The target was a calponin-homology (CH) domain-containing protein from Amphimedon queenslandica.

Target sequence: MDGPDNLLETQAGRSALRVTTTAYTKWINAHFKAAGEEELTDLFNDLRDGSKLMTLIEILTGTKLVREKGKTRNHHMINITTVIDFLQSKEKIDLVGITSSGIADGNQTLTLGLIWKLILRYQVLIIT

Starting minibinder sequence: MDYEKMTVEELKKESEKLLKELLKKTSPKRQKYYRKMYEQYLNSDDKEDWQAQAVIYEQFLKAQ

Predicted structure:
């Protein structure tokens, strides 16, 4: 049955997802390597706690973000919300549909969507 | 196009094609960035490096 909502389950769609995931991981890791940070090995799981996402934002923007010290899912969601609020309010990036819970759960579509927004925003502004 | 089914040599050729198209449609400032990206991978024989280049260039072209 070839309904509209099956496009992401095709072999071509799954292949594009894997290639995109690898590409975005390499993009983040180029920044982490240049900053002396430990590189990601599992994009969707490594960003769930919000701490590495905060590190990325600090590298890209030169700002400092305040982290929650606890390790519960609620602490992870507060960290991610801090990032989203900063990106929307200070960096004026449209993140409609990207939720803190989605990132904390390792949702692939939401995580990749967030990273693409960063790629678009910071490649234009960071030229070196 | 299924980049996972392409050889490294096919991916290099596709990446060069996409880069040339991207360079024609962008400012000199952005051209410098895209060339620097390409140069970082120029000597790589890693298939995943060339898949990543192709998909990123394709997505930038779509965003133009």
């Amino acid at each position: 049955m070839d309904g509209p909502d099956n496009l992401l389950e095709t072999q071509a769609g799954r292949s594009a997802l894997r290639v995109t995931t690898t590409a975005y991981t390499k993009w983040i890791n180029a920044h982490f390597k240049a900053a002396g940070e430990e590189e990601l090995t599992d994009l969707f799981n490594d960003l769930r706690d919000g701490s590495k996402l905060m590190t990325l934002i600090e590298i890209l923007t030169g700002t400092k973000l305040v982290r929650e010290k606890g390790k519960t899912r609620n602490h992870h969601m507060i960290n991610i919300t801090t990032v989203i609020d900063f990106l929307q309010s200070k960096e004026k990036i449209d993140l409609v549909g990207i939720t803190s819970s989605g990132i904390a759960d390792g949702n692939q579509t939401l995580t990749l969507g967030l990273i693409w927004k960063l790629i678009l925003r910071y490649q234009v502004l960071i030229i070196t | 196009m299924d980049y996972e089914k392409m050889t490294v040599e096919e991916l290099k050729k596709e990446s060069e094609k996409l880069l040339k198209e991207l360079l024609k449609k962008t400012s000199p400032k952005r051209q410098k960035y895209y060339r620097k990206m390409y140069e970082q991978y120029l000597n790589s024989d890693d298939k995943e490096d060339w898949q990543a280049q192709a998909v990123i260039y394709e997505q930038f072209l779509k965003a133009q």

All structures and binding effects here were computed rather than measured, and they could be mistaken.

In the first trial, the binder was altered by p.Gln51Val, and its predicted grip on the target was greatly loosened. In the binder's third helix, Gln51 had only grazed the target's Val19. Valine settled against that residue, but the binder's Tyr3 lost its own contact there. That exchange, or valine's modest liking for helices, may have been costly. The starting design remained the baseline.

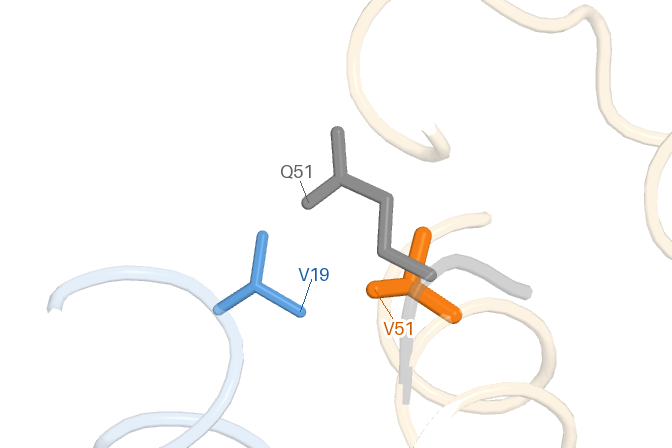
The p.Gln51Val substitution beside target Val19, with the old side chain gray, the new one orange and target residues blue. Throughout, dashed lines are the polar contacts of just the one model drawn; some don't hold up in repeat predictions, and the text doesn't count them.

Next, p.Tyr3His appeared detrimental to predicted binding. Tyr3, in the binder's opening loop, had rested against target Val19, which histidine hardly reached. A smaller, more polar ring was probably a poorer cover for this hydrophobic side chain.

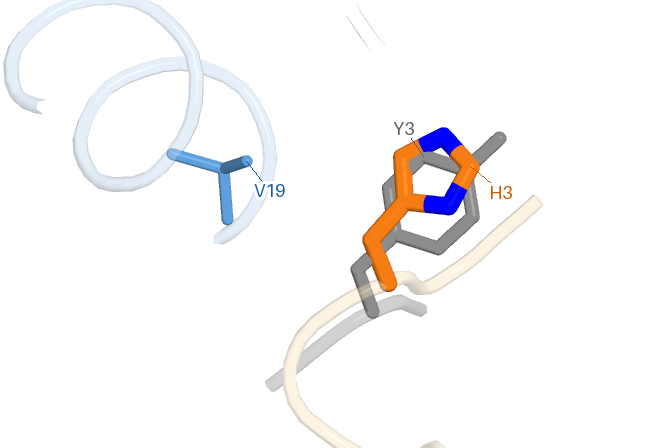
The p.Tyr3His substitution beside target Val19.

The p.Pro28Glu substitution was flagged for a predicted affinity gain. Neither residue made a lasting contact with the target, so the interface offered no explanation. Glutamate near the start of the binder's second helix might have steadied that helix. This variant became the baseline.

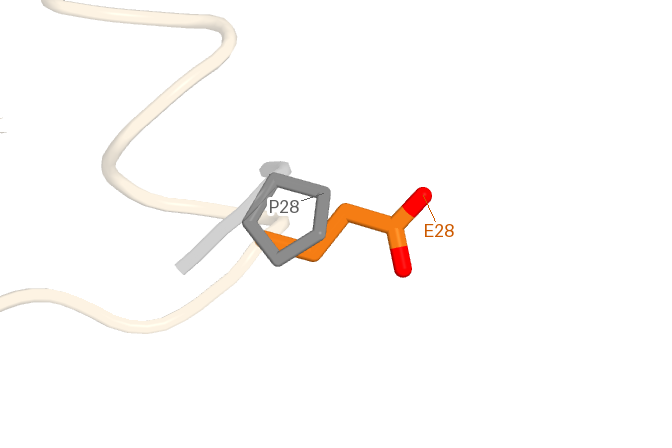
The p.Pro28Glu substitution, with no target residue near enough to be drawn.

A variant combining p.Glu4Met, p.Phe60Thr and p.Ala63Val was predicted to bind far less avidly than the baseline. It could not be placed reliably on the target. The binder's Glu4 had formed a hydrogen bond to target Ser15 and a salt bridge to Arg18, while its Phe60 had nestled against target Trp116, Ile119, Leu120 and Gln123. Losing the charge or the ring could have mattered, although the binder's Ala63, at the fringe of that patch, changed too.

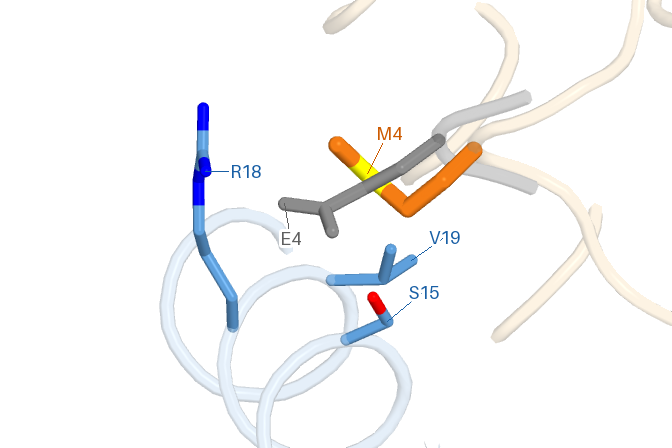
The p.Glu4Met substitution with target Ser15, Arg18 and Val19.

Together, p.Glu4Lys, p.Gln59Ile and p.Ala63Leu were predicted to disfavor complex formation, and strongly so. Again, no trustworthy arrangement emerged. Lysine would bring a positive charge toward target Arg18, and isoleucine could not supply the hydrogen bond from the binder's Gln59 to target Tyr24. Their effects could not be separated from that of the bulkier residue at position 63.

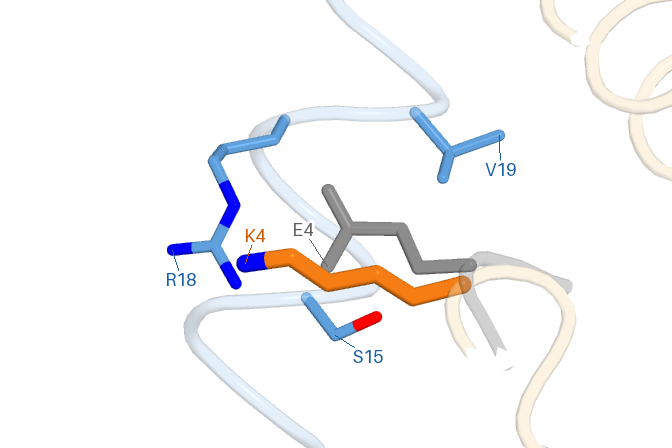
The p.Glu4Lys substitution, overlaid on the earlier design's pose, with target Ser15, Arg18 and Val19.

A look at p.Arg30Met, p.Glu48Arg and p.Val55Trp together showed severely impaired binding in the prediction. The binding mode was uncertain. In the baseline, these binder positions had brushed target Gln123, touched Thr22 and leaned on Val19, respectively. Tryptophan may have crowded the interface, or arginine may have been repelled by the target's nearby Lys26.

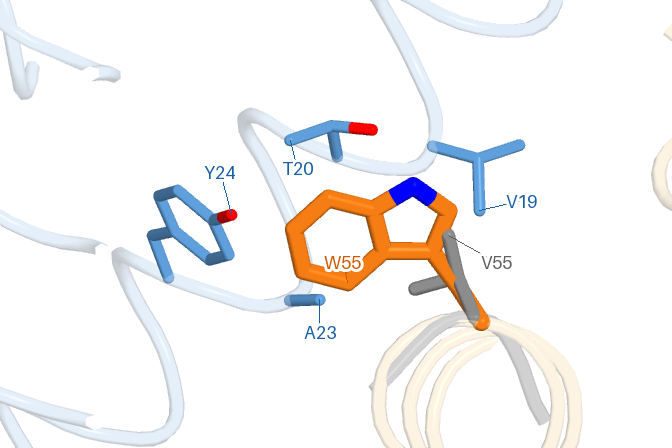
The p.Val55Trp substitution, overlaid on the earlier design's pose, with target Val19, Thr20, Ala23 and Tyr24.

The binder was then altered by p.Lys13Ala, p.Val55Leu and p.Ile56Leu, and its modelled grip tightened. Position 13, in the first helix, had no persistent target contact either way. Leu55 kept target Val19 and added Thr20, while Leu56 traded Ala23 for Tyr24 and Ile119. The binder's Arg30 and Tyr33 also gained contact with target Gln123 and Leu125, respectively. Leucine's shape and preference for helices plausibly suited this largely hydrophobic surface, though no single substitution could be credited. All three entered the baseline.

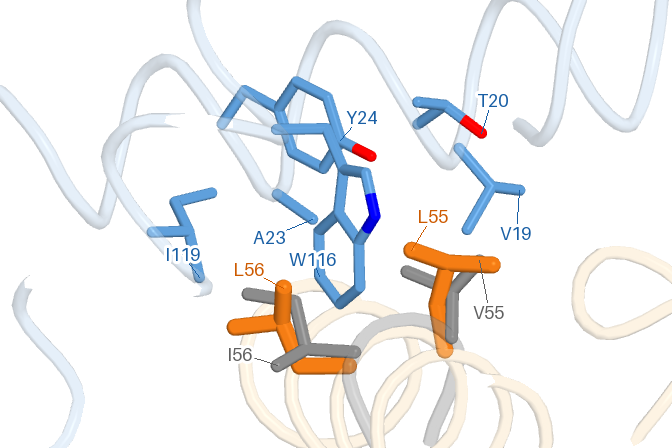
The p.Val55Leu and p.Ile56Leu substitutions with target Val19, Thr20, Ala23, Tyr24, Trp116 and Ile119.

On its own, p.Phe60Tyr appeared highly detrimental to computed binding. Tyrosine gained a hydrogen bond to target Gln123 but gave up Leu120. In the binder's second helix, Arg30 and Tyr34 lost their hold on Gln123, and Tyr33 let go of target Leu125. The added hydroxyl seemed to disturb a snug hydrophobic site and compete for a partner already in use.

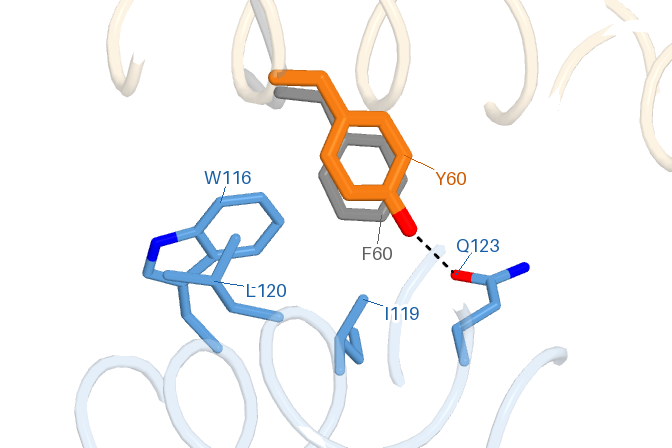
The p.Phe60Tyr substitution with target Trp116, Ile119, Leu120 and Gln123.

The combination of p.Glu48Lys, p.Gln51Leu and p.Leu56Phe was flagged for a large predicted affinity loss. Each new side chain touched more of the target: Lys48 added Lys26, Leu51 met Val19 more fully, and Phe56 added Ala23 and Trp27. Yet the binder's Gln59 stopped lying against target Tyr24, and its Arg30 and Tyr33 lost contacts. The ring may have displaced its neighbors, and the paired lysines may have repelled each other.

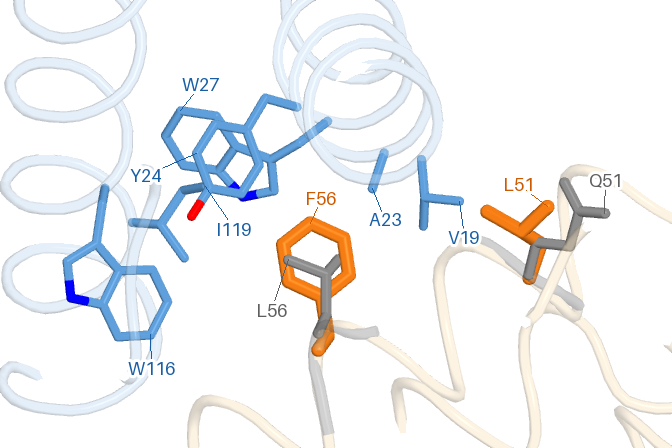
The p.Leu56Phe and p.Gln51Leu substitutions with target Val19, Ala23, Tyr24, Trp27, Trp116 and Ile119.

The variant carrying p.Tyr3Trp, p.Tyr34Asp and p.Lys36Met was expected to bind much less avidly than the baseline. It yielded no dependable model of the complex. The original binder residues had covered target Val19, hydrogen-bonded to Gln123 and rested on Ile126, respectively. Aspartate was probably too short to replace Tyr34, but any of the substitutions could have contributed.

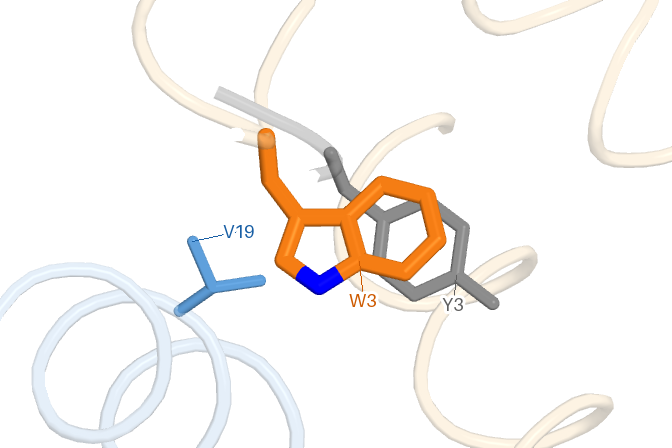
The p.Tyr3Trp substitution beside target Val19.

By itself, p.Tyr34Phe was expected to disfavor complex formation. Without the hydroxyl, this binder residue lost its hydrogen bond to target Gln123 and kept no regular contact. Gains elsewhere, including a salt bridge from binder Asp46 to target Lys26, apparently did not compensate. Here the polar tip of tyrosine seemed to be the useful part.

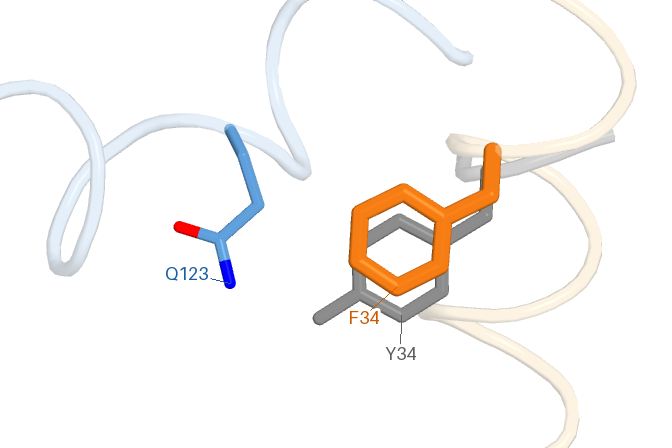
The p.Tyr34Phe substitution beside target Gln123.

The next trial examined p.Gln59Asn, p.Phe60Leu and p.Ala63Ile, which together sharply impaired predicted binding. The shorter Asn59 lost target Tyr24, hydrogen bond included, and Leu60 retained only Trp116. Ile63 reached target Leu120, but the binder's Lys36 left Ile126. Extra bulk at the fringe apparently could not make up for smaller side chains in the center.

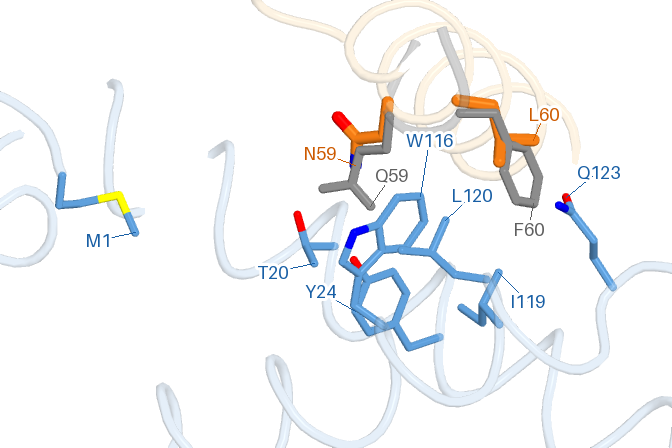
The p.Phe60Leu and p.Gln59Asn substitutions with target residues including Tyr24, Trp116, Ile119, Leu120 and Gln123.

With p.Glu4His, p.Leu55Asn and p.Phe60Val, the binder's computed grip was greatly loosened. Its position on the target was left unresolved. The substitutions removed the acid facing target Arg18, put a polar group where leucine had met Val19 and Thr20, and shrank the residue against Trp116. Several anchors were probably weakened at once.

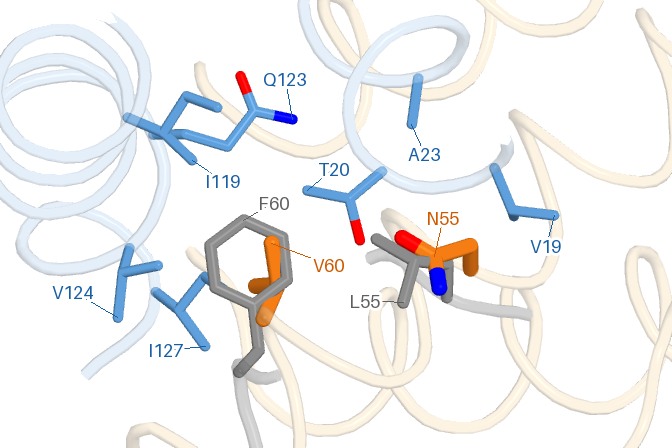
The p.Phe60Val and p.Leu55Asn substitutions with target residues including Val19, Thr20, Ile119 and Gln123.

The p.Tyr3Arg substitution appeared detrimental to modelled binding. Like histidine, arginine only skimmed target Val19. The binder's Gln51 took up contact there, but its Leu56 lost target Tyr24 and its second helix lost some contacts. Both single replacements suggested that Val19 was better served by tyrosine's broad ring.

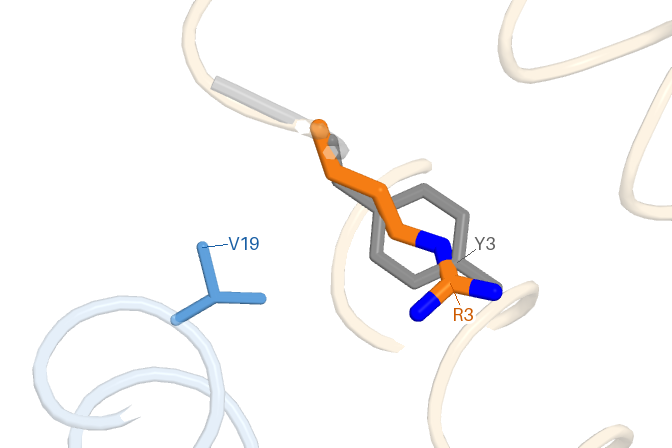
The p.Tyr3Arg substitution beside target Val19.

For p.Glu48Val, the flag was a predicted affinity loss. Glutamate, early in the binder's third helix, had lain against target Thr22, whereas valine touched Lys26 instead. The binder's Arg30, Tyr33 and Lys36 also lost contacts, although Tyr33 picked up target Ile127. An acid may have suited the neighborhood of Lys26, even without a salt bridge of its own.

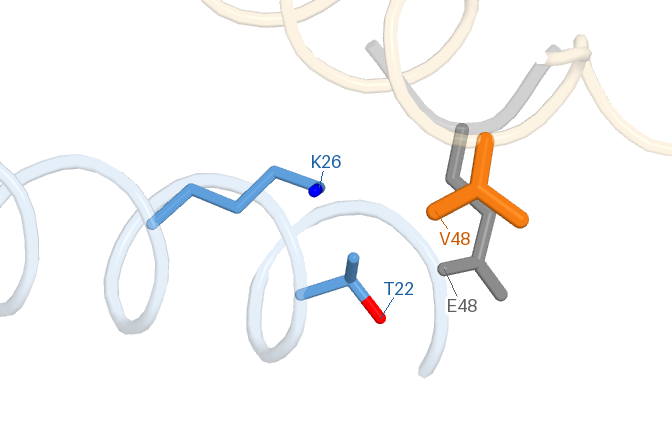
The p.Glu48Val substitution with target Thr22 and Lys26.

The p.Arg30His variant was predicted to bind less avidly than the baseline. Histidine met target Val124 in place of Gln123, and the contacts of the binder's second helix were reshuffled. Its Tyr34 and Met37 gained partners, but Lys29 lost target Val124 and Tyr33 lost both Gln123 and Val124. Arginine's long, flexible chain may have let this helix sit better against the target's loop.

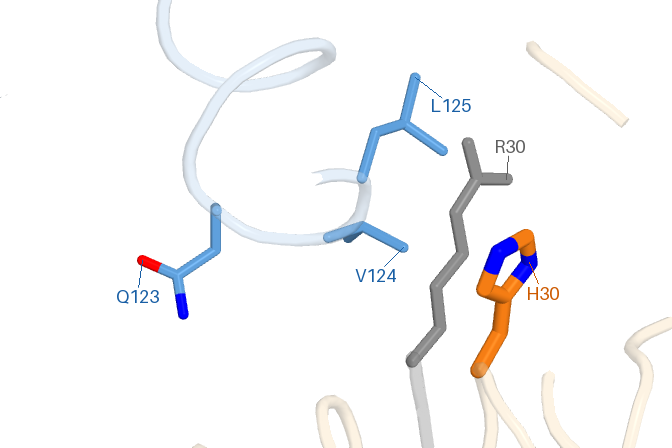
The p.Arg30His substitution with target Gln123, Val124 and Leu125.

In combination, p.Glu4Ser, p.Gln51Leu and p.Phe60Asn were predicted to strongly disfavor complex formation. No credible placement was found. Serine could not form a salt bridge to target Arg18, and asparagine offered little to the hydrophobic patch around Trp116. Their shares remained unknown, as did that of leucine near target Val19.

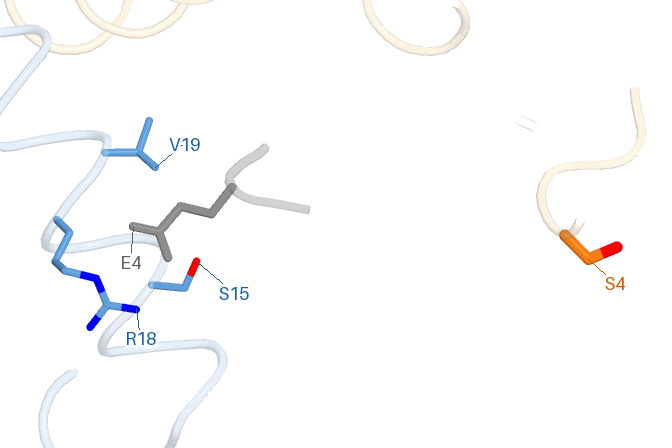
The p.Glu4Ser substitution, overlaid on the earlier design's pose, with target Ser15, Arg18 and Val19.

Another trial examined p.Glu48Met, p.Ala52Ile and p.Leu55Val, which greatly impaired expected binding. Met48 kept target Thr22, Val55 kept Val19 and Thr20, and Ile52 reached beyond Ala23 to Lys26. However, the binder shifted, and despite some new contacts its Tyr3, Lys29 and Tyr34 lost target Val19, Val124 and Gln123, respectively. Isoleucine may have acted as a wedge where alanine had allowed a close approach, though it was not tested alone.

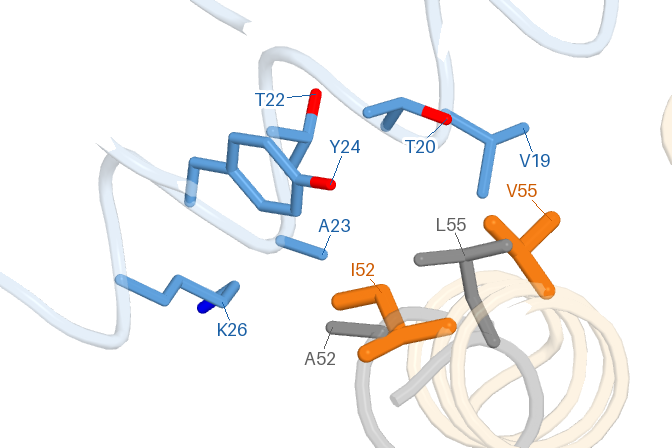
The p.Leu55Val and p.Ala52Ile substitutions with target Val19, Thr20, Thr22, Ala23, Tyr24 and Lys26.

The binder was also altered by p.Lys32Ile, and its predicted grip stayed about as it was. Lys32, in the second helix, had rested against target Ile126, which isoleucine only brushed. That contact seemed to matter little, and the baseline kept its lysine.

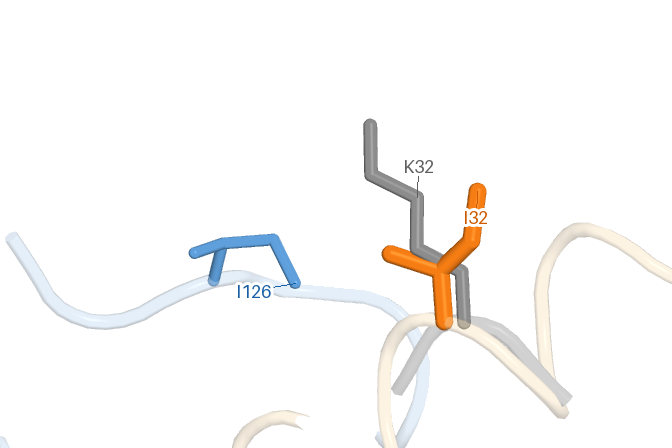
The p.Lys32Ile substitution beside target Ile126.

The best design overall therefore carried p.Lys13Ala, p.Pro28Glu, p.Val55Leu and p.Ile56Leu. It was predicted to bind far better than the starting design, with a confidently modelled interface.

Final sequence: MDYEKMTVEELKAESEKLLKELLKKTSEKRQKYYRKMYEQYLNSDDKEDWQAQALLYEQFLKAQ

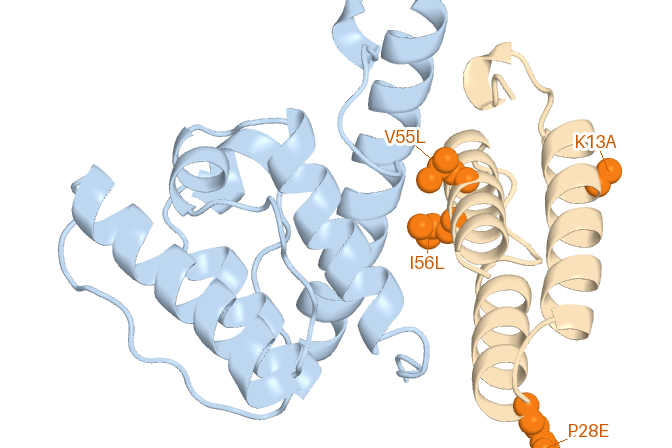
The final complex, with the target pale blue, the binder pale orange and side chains that differ from the start shown as orange spheres.

For this target, the predictions favored a closely fitted third helix on the binder. Phe60 met the target's Trp116, Ile119, Leu120 and Gln123, leucines at 55 and 56 covered Val19, Thr20, Tyr24 and Ile119, and a small Ala52 faced Ala23. Alongside them, Gln59 hydrogen-bonded to target Tyr24, Asp49 paired with Lys26, and Glu48 lay against Thr22.

On one flank, the predictions favored the binder's Tyr3 over target Val19 and an acidic Glu4 beside Ser15 and Arg18. On the other, they favored Arg30 and the hydroxyl of Tyr34 at target Gln123, with Tyr33 along the adjoining loop. Away from the interface, they preferred glutamate to proline at binder position 28.

Single substitutions argued against a hydroxyl on the binder's ring at 60 or its removal at 34, valine at 48 or 51, histidine or arginine at 3, and histidine at 30. Combined substitutions argued, less certainly, against removing the acid at 4, shrinking 59 or 60, placing a positive charge at 48, enlarging 52 or 63, and putting aromatic bulk at 55 or 56. A new local contact was seldom favored when established contacts elsewhere were lost with it.